# Designing a minibinder for a Clostridium gamma-glutamylcyclotransferase family protein

The binder covers a target surface made mostly of loops, with aromatic side chains, exposed backbone and a few charged residues. The target is a gamma-glutamylcyclotransferase family protein from Clostridium, and the binder is a helical protein of 93 residues.

Target sequence: MKKKLYIAYGSNMNKQQMQNRCPDAEMVGVAELPNYQLQFRRVLTIVPCPGCSVPIAVWRISSKDEANLDVYEGYPSFYRKEQRSIHFSDGSTHSGMIYLMNGGFIAPPSVHYFNIVEQGYRDFDLNISPLKEALQSSLLEKKSSLQCDFQYGV

Starting binder: GSEGLTEEQIEEIARKTADKMVAKLKELFPDVPEETLERMRRALAKGMRKLLNIMPYYHAFDRMGLVYDMIVQALQNGDEDWLDEILKTLENL

Folding the sequences together gives this model.
Amino acid sequence: MKKKLYIAYGSNMNKQQMQNRCPDAEMVGVAELPNYQLQFRRVLTIVPCPGCSVPIAVWRISSKDEANLDVYEGYPSFYRKEQRSIHFSDGSTHSGMIYLMNGGFIAPPSVHYFNIVEQGYRDFDLNISPLKEALQSSLLEKKSSLQCDFQYGV
Amino acid sequence: GSEGLTEEQIEEIARKTADKMVAKLKELFPDVPEETLERMRRALAKGMRKLLNIMPYYHAFDRMGLVYDMIVQALQNGDEDWLDEILKTLENL
Repeated sequence: MKKKLYIAYGSNMNKQQMQNRCPDAEMVGVAELPNYQLQFRRVLTIVPCPGCSVPIAVWRISSKDEANLDVYEGYPSFYRKEQRSIHFSDGSTHSGMIYLMNGGFIAPPSVHYFNIVEQGYRDFDLNISPLKEALQSSLLEKKSSLQCDFQYGV
Repeated sequence: GSEGLTEEQIEEIARKTADKMVAKLKELFPDVPEETLERMRRALAKGMRKLLNIMPYYHAFDRMGLVYDMIVQALQNGDEDWLDEILKTLENL
């Protein structure tokens, strides 16, 4: 069965979480996705941003791994799938599948979610600045009266 | 990841979260038919139960918060097809 390349930019950069979600996954490498920036909508997506870039981790995943990810991501209604070019530092170019949000409002993540993503950056020794900028932007965003905070109450 | 939650605790959290979300949706969108609100309640509870069984509970709340925001957007825009897609995704988790 042929595995495919999967581009992670959020919590699935965390090696422990990927091992749990995608037992067949193999690490291929890290790269940057140009002309996008991270955006927190409680959890992460990326949006067009000319001149920006987003650090990514590239995994090779099985079809079983992809089925697991589809459940976690709520494909196709919460996140959609697209293909993006991956340009590794050795000059090679590949194509990988990426999940992109279909909606949501800018809103900060939980500390737990942020810590998981932050650990993913540390797992790959990546520049944390794009993640911190996305967090700061989410904290400065004016909340809509339509949003509601749902907290664990037990 | 249950994080030590019992099935009873998972069910209680899922029900309360769905009830709270639907109560807010009814407040914001008073013209939504009751049968649609009931479908939303059942779908949100089912989705939350599934997420609590497969991820840490704080992450499940973040995800369900995103789902709530998408439902708000669908209702705001009158996008019945997208609302149906969201609910089908929850129902089929």

All structures and binding effects here are computed, and only experiments could confirm them. Each trial mutates the working design, the best binder so far. Mutated residues are always the binder's, and the residues they contact are the target's.

## Leucine in place of Tyr57

Tyr57, in helix 3, packs against target Tyr152. Neither the working design nor the variant is predicted to bind appreciably better, so the mutation is dropped. Leucine only grazes Tyr152, suggesting that this aromatic pairing contributes little.

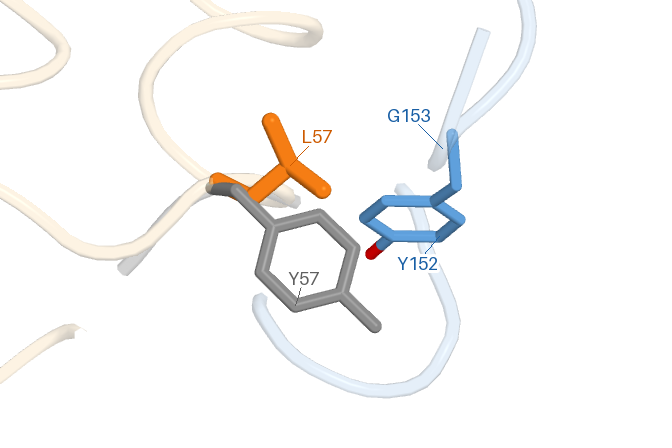
Leucine in place of Tyr57 near target Tyr152, with the old side chain gray, the new one orange and target residues blue. Dashes in these pictures mark polar contacts in a single prediction; the text counts only contacts that most of the models share.

## Glutamine in place of Leu5, phenylalanine in place of Leu28, threonine in place of Val72, glutamate in place of Gln73

Leu5 makes no lasting contact. Leu28 touches target Leu146, Val72 touches Phe105 and Leu146, and Gln73 lies along Gly103 to Phe105. The variant is predicted to bind much like the working design, which stays. Phe28 adds Cys148, Thr72 loses Phe105, and Glu73 keeps a hydrogen bond to the Gly104 backbone. Gains and losses may cancel.

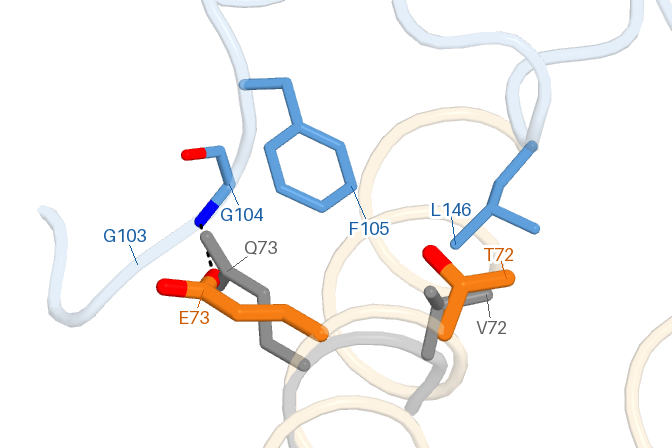
Glutamate in place of Gln73 and threonine in place of Val72, near target Phe105 and Leu146.

## Serine in place of Tyr57, glutamine in place of Ile86

Tyr57 meets target Tyr152, while Ile86, in helix 4, meets Phe78. These mutations are expected to leave affinity about the same and are not kept. Gln86 still reaches Phe78. Ser57 loses its contact, again suggesting that the ring is dispensable.

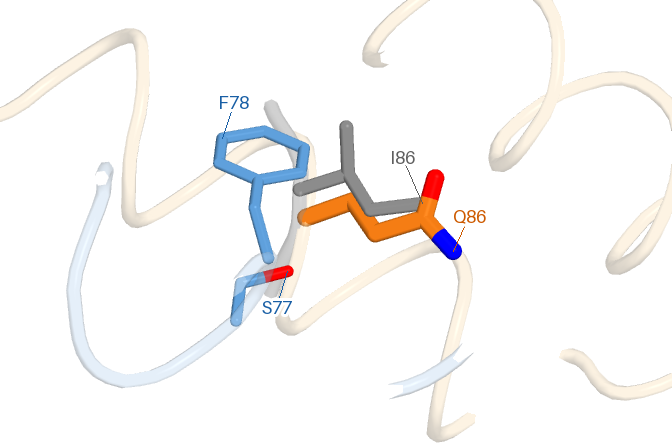
Glutamine in place of Ile86, beside target Ser77 and Phe78.

## Asparagine in place of Gly65

Gly65, in helix 3, hydrogen-bonds through its backbone to target Arg42. Predicted binding improves, and the variant becomes the working design. Asn65 packs against Arg42, Asp149 and Phe150 and hydrogen-bonds to the Phe150 backbone. It probably fills space that glycine leaves empty while satisfying a polar backbone group.

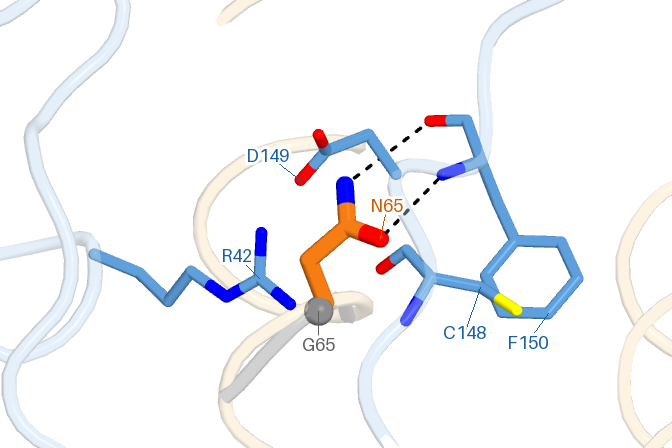
Asparagine in place of Gly65, among target Arg42, Asp149 and Phe150.

## Histidine in place of Asp69

Asp69, in helix 3, forms a salt bridge with target Arg42 and touches Phe105. Of the two designs, the working design is the better predicted binder, and it stays. His69 bonds to the Cys148 backbone, and the bridge passes to binder Asp62. Binder Leu66 and Tyr68 each lose a contact, so the bulkier ring may disturb its neighbors.

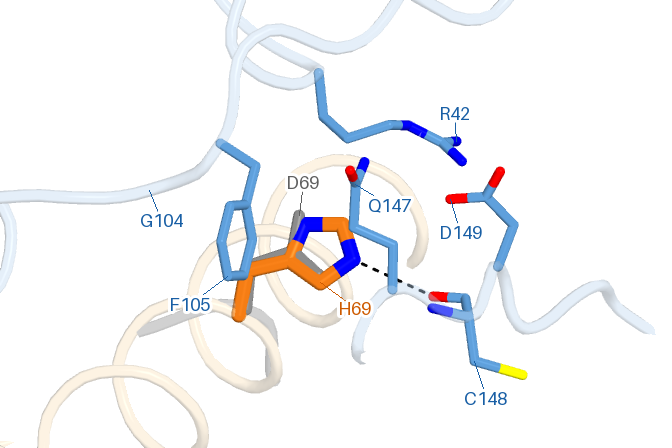
Histidine in place of Asp69, near target Arg42, Phe105 and Cys148.

## Arginine in place of Met70, proline in place of Ile86

Met70, in helix 3, rests on target Phe78, Met101 and Gly103; Ile86 now only brushes Ser77 and Phe78. With these mutations the binder is predicted to be weaker, and both are discarded. Arg70 leaves the hydrophobic patch to bond with the Asn102 and Gly103 backbone, and Pro86 makes no lasting contact. Either lost packing or a proline-strained helix could be responsible.

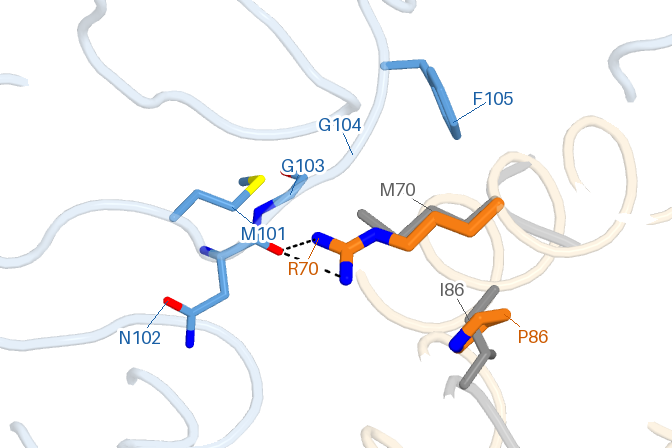
Arginine in place of Met70 and proline in place of Ile86, with target Met101 to Phe105 and the old binder overlaid on the new pose.

## Phenylalanine in place of Ile13, valine in place of His59, tyrosine in place of Met70, leucine in place of Gln73

Ile13 touches target Tyr152, and His59 hydrogen-bonds to Arg21. Met70 and Gln73 line the stretch around Gly103. The mutations are expected to reduce affinity sharply and are rejected. The variant cannot be placed reliably on the target, so there are no contacts to explain the loss.

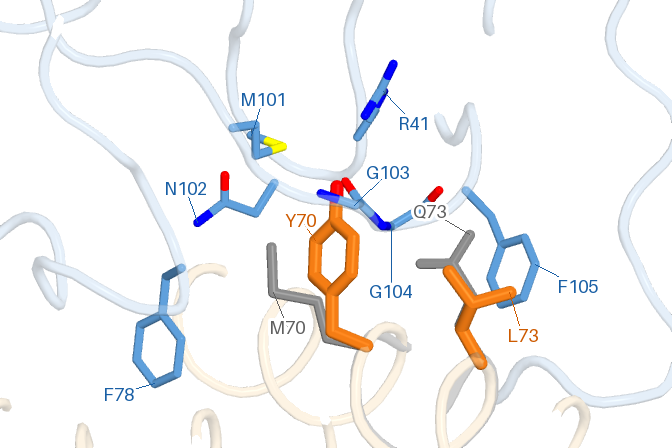
Tyrosine in place of Met70 and leucine in place of Gln73, overlaid on the earlier pose near target Phe78 and Phe105.

## Tyrosine in place of Leu51, leucine in place of Met70

Leu51, in helix 2, has no regular partner, while Met70 contacts target Phe78, Met101 and Gly103. Modelled binding improves, and both mutations enter the working design. Tyr51 reaches the Val71 backbone with a hydrogen bond, and Leu70 keeps Phe78 and Gly103. A new polar anchor alongside retained hydrophobic packing may explain the gain, though neither mutation is tested alone.

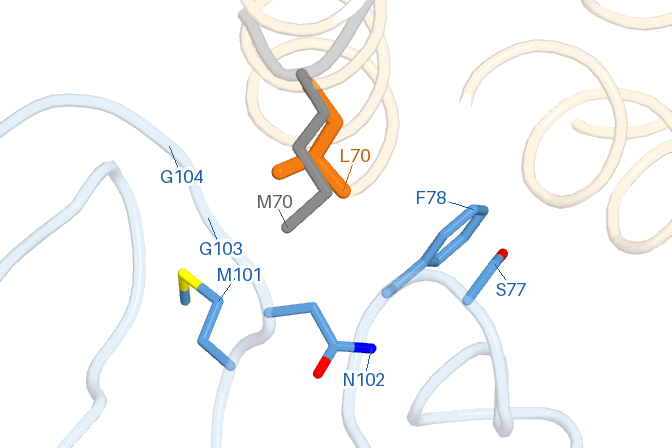
Leucine in place of Met70, near target Phe78 and Gly103.

## Valine in place of Met55, glutamate in place of Asp69, leucine in place of Gln73, valine in place of Leu90

Met55 touches target Tyr72, and Leu90 touches Phe78. Asp69 pairs with Arg42, and Gln73 bonds to the Gly104 backbone. The working design is by far the better predicted binder and is retained. Both valines and Glu69 keep those partners, but Leu73 cannot make the hydrogen bond. That may contribute, although the contacts hardly explain so large a drop.

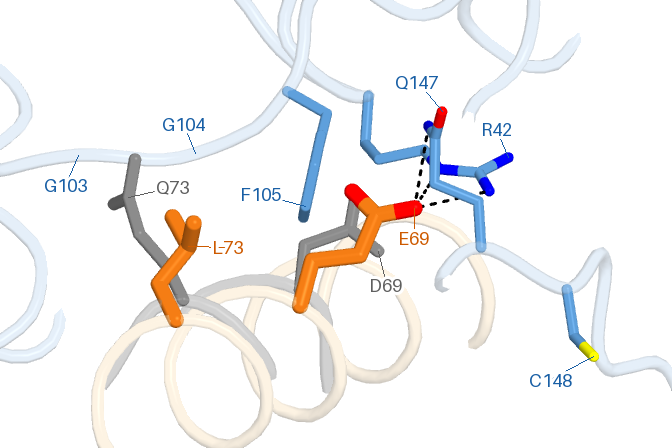
Glutamate in place of Asp69 and leucine in place of Gln73, near target Arg42 and Gly104.

## Methionine in place of Ile13, methionine in place of Tyr51, glutamate in place of Tyr58, alanine in place of Arg63

Ile13 contacts target Tyr152, Tyr51 bonds to Val71, and Tyr58 touches His112. Arg63 bridges to Glu73 and bonds to the Tyr72 backbone, but lies near the like-charged Arg21. This variant is predicted to bind more weakly and is set aside. Met13 and Glu58 keep their partners, while Met51 loses the hydrogen bond and Ala63 loses its contacts. Weakening both neighboring anchors is a plausible cause.

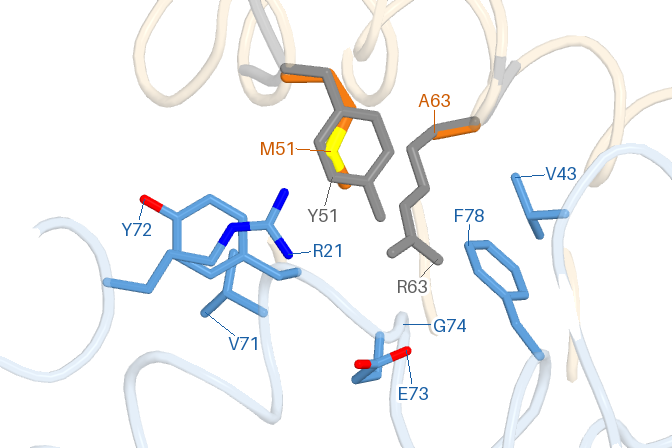
Alanine in place of Arg63 and methionine in place of Tyr51, near target Val71 to Glu73.

## Lysine in place of Tyr58

Tyr58, in helix 3, leans on target His112. Lysine is expected to make little difference to affinity and is not adopted. It also packs against His112, so this contact apparently needs no ring.

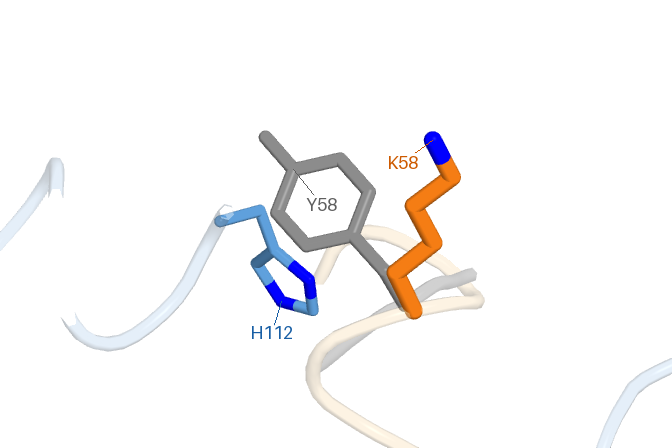
Lysine in place of Tyr58, beside target His112.

## Alanine in place of Lys20, glutamine in place of Ile54, glutamate in place of Tyr58, aspartate in place of His59

Lys20 touches target Phe150, Ile54 holds Tyr72, Tyr58 meets His112, and His59 now meets Ile116. Predicted binding is severely impaired, so the working design stands. No trustworthy bound arrangement emerges, leaving the cause unresolved.

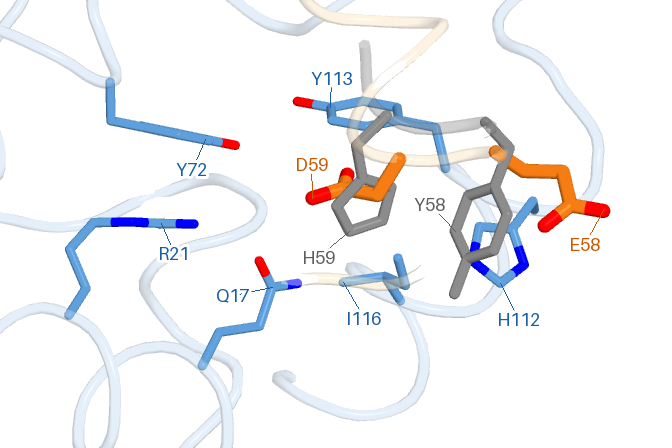
Aspartate in place of His59 and glutamate in place of Tyr58, near target His112 and Ile116.

## Methionine in place of Leu28

Leu28, in helix 1, packs against target Leu146. Neither design has a clear predicted advantage, so leucine stays. Methionine keeps the contact, suggesting that various hydrophobic side chains serve here.

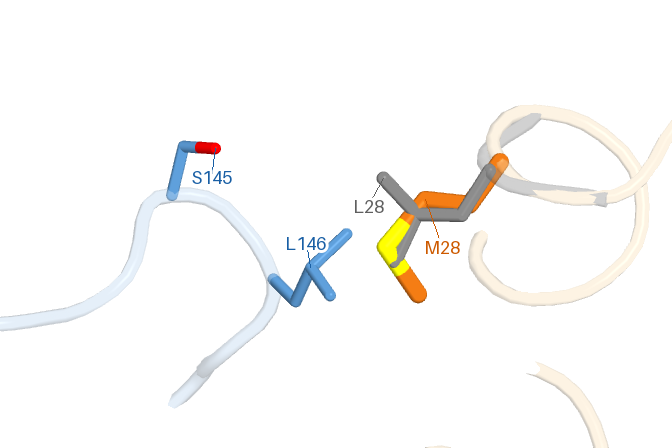
Methionine in place of Leu28, beside target Leu146.

## Isoleucine in place of Met21, methionine in place of Arg63, alanine in place of Asp69, asparagine in place of Gln76

Met21 touches target Phe150, Arg63 and Asp69 bridge to Glu73 and Arg42 respectively, and Gln76 skims Phe105 and Leu146. The variant is predicted to bind about as well as the working design, which stays. Ile21 keeps Phe150, Met63 finds Val43, Ala69 packs against Gly104 and Phe105, and Asn76 loses contact. Both salt bridges vanish, perhaps offset by new packing and less repulsion from Arg21.

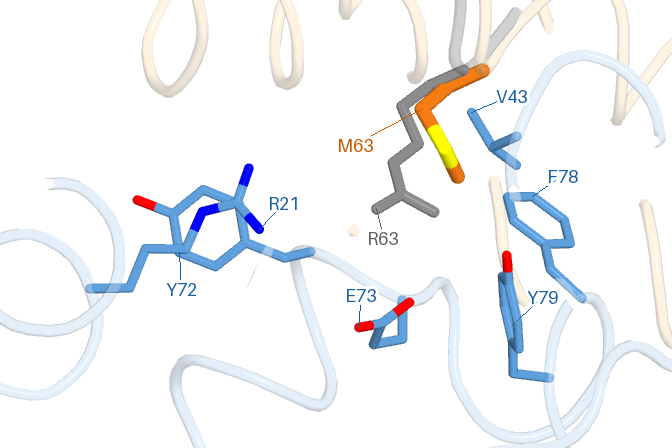
Methionine in place of Arg63, near target Arg21, Val43 and Glu73.

## Tyrosine in place of Glu12

Glu12, in helix 1, hardly reaches target Tyr152. Tyrosine is expected to leave affinity essentially unchanged and is not kept. Its ring packs against Tyr152, apparently to little benefit.

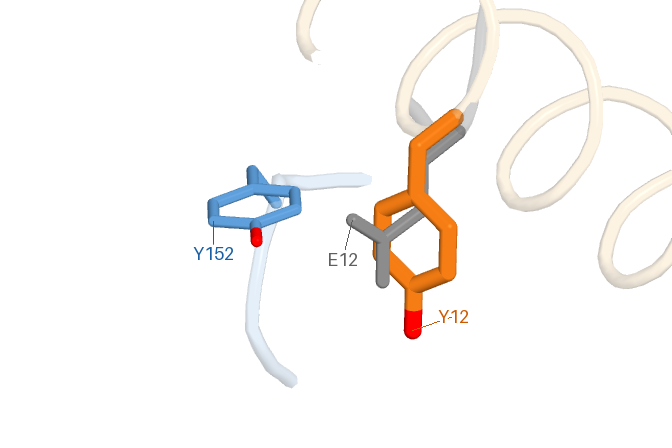
Tyrosine in place of Glu12, beside target Tyr152.

## Asparagine in place of Gln76

Gln76, in helix 3, lightly touches target Phe105 and Leu146. Predicted binding is preserved, and the working design is unchanged. Asn76 rests on Leu146 this time, a contact that seems to matter little.

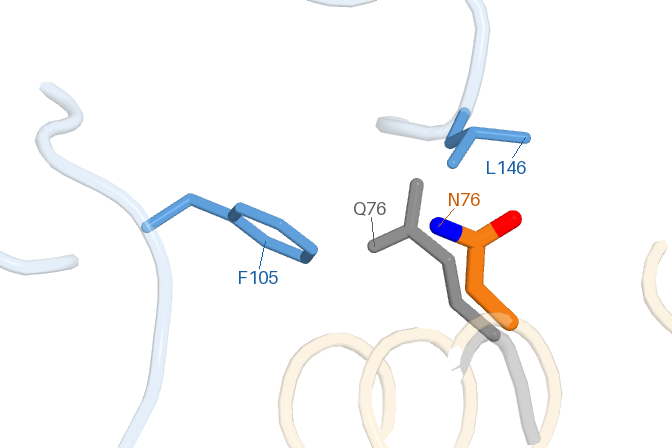
Asparagine in place of Gln76, near target Phe105 and Leu146.

## Arginine in place of Lys24, glutamate in place of Tyr58, methionine in place of Arg63, arginine in place of Trp82

Lys24 touches target Phe150, Tyr58 touches His112, Arg63 pairs with Glu73, and Trp82 lies against Asn102. The variant is the better predicted binder and becomes the working design. Arg24 bonds to the Ser145 backbone, and Arg82 to the backbone of Ser77 and Asn102. Glu58 keeps His112, while Met63 trades charged contacts for Val43. The added hydrogen bonds may help, but no mutation can be credited individually.

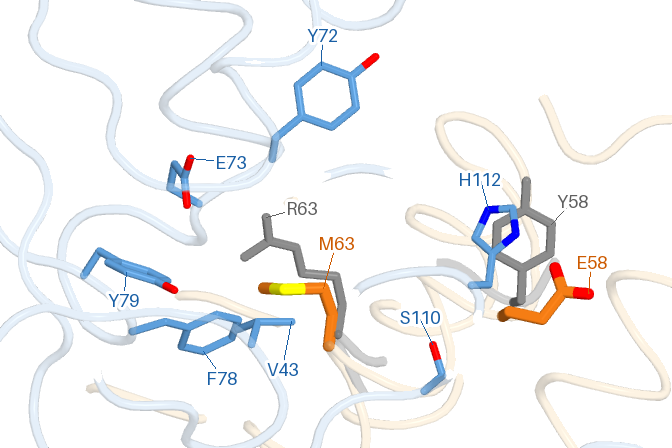
Methionine in place of Arg63 and glutamate in place of Tyr58, near target Val43 and His112.

## What the predictions favor

This working design is the best overall, with a confidently modelled interface and far better predicted binding than the start. It carries Arg24, Tyr51, Glu58, Met63, Asn65, Leu70 and Arg82.

Final binder: GSEGLTEEQIEEIARKTADKMVARLKELFPDVPEETLERMRRALAKGMRKYLNIMPYEHAFDMMNLVYDLIVQALQNGDEDRLDEILKTLENL

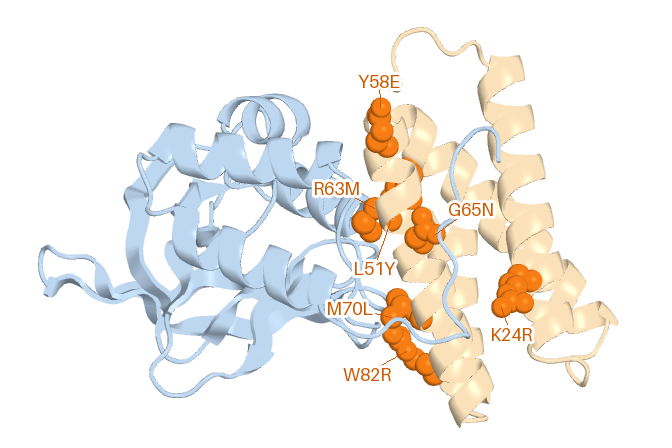
The final complex, with the target pale blue, the binder pale orange and mutated side chains as orange spheres.

The predictions favor hydrophobic packing combined with hydrogen bonds to the target's exposed backbone. Binder Met21, Phe61 and Tyr68 cover target Phe150, while Val67, Leu70 and Leu90 cover Phe78, although most of these go untested. Asparagine at binder position 65 is the only gain traced to a single mutation. With less certainty, the predictions favor long hydrogen-bonding side chains at 24, 51, 73 and 82, and methionine at 63. Binder positions 28, 57, 58 and 76 tolerate change, and extra packing on target Tyr152 adds little.

Histidine at binder position 69 is best avoided. Arginine or tyrosine at 70, leucine at 73, proline at 86 and replacements for His59 also warrant caution, though they appear only alongside other mutations in variants predicted to bind more weakly.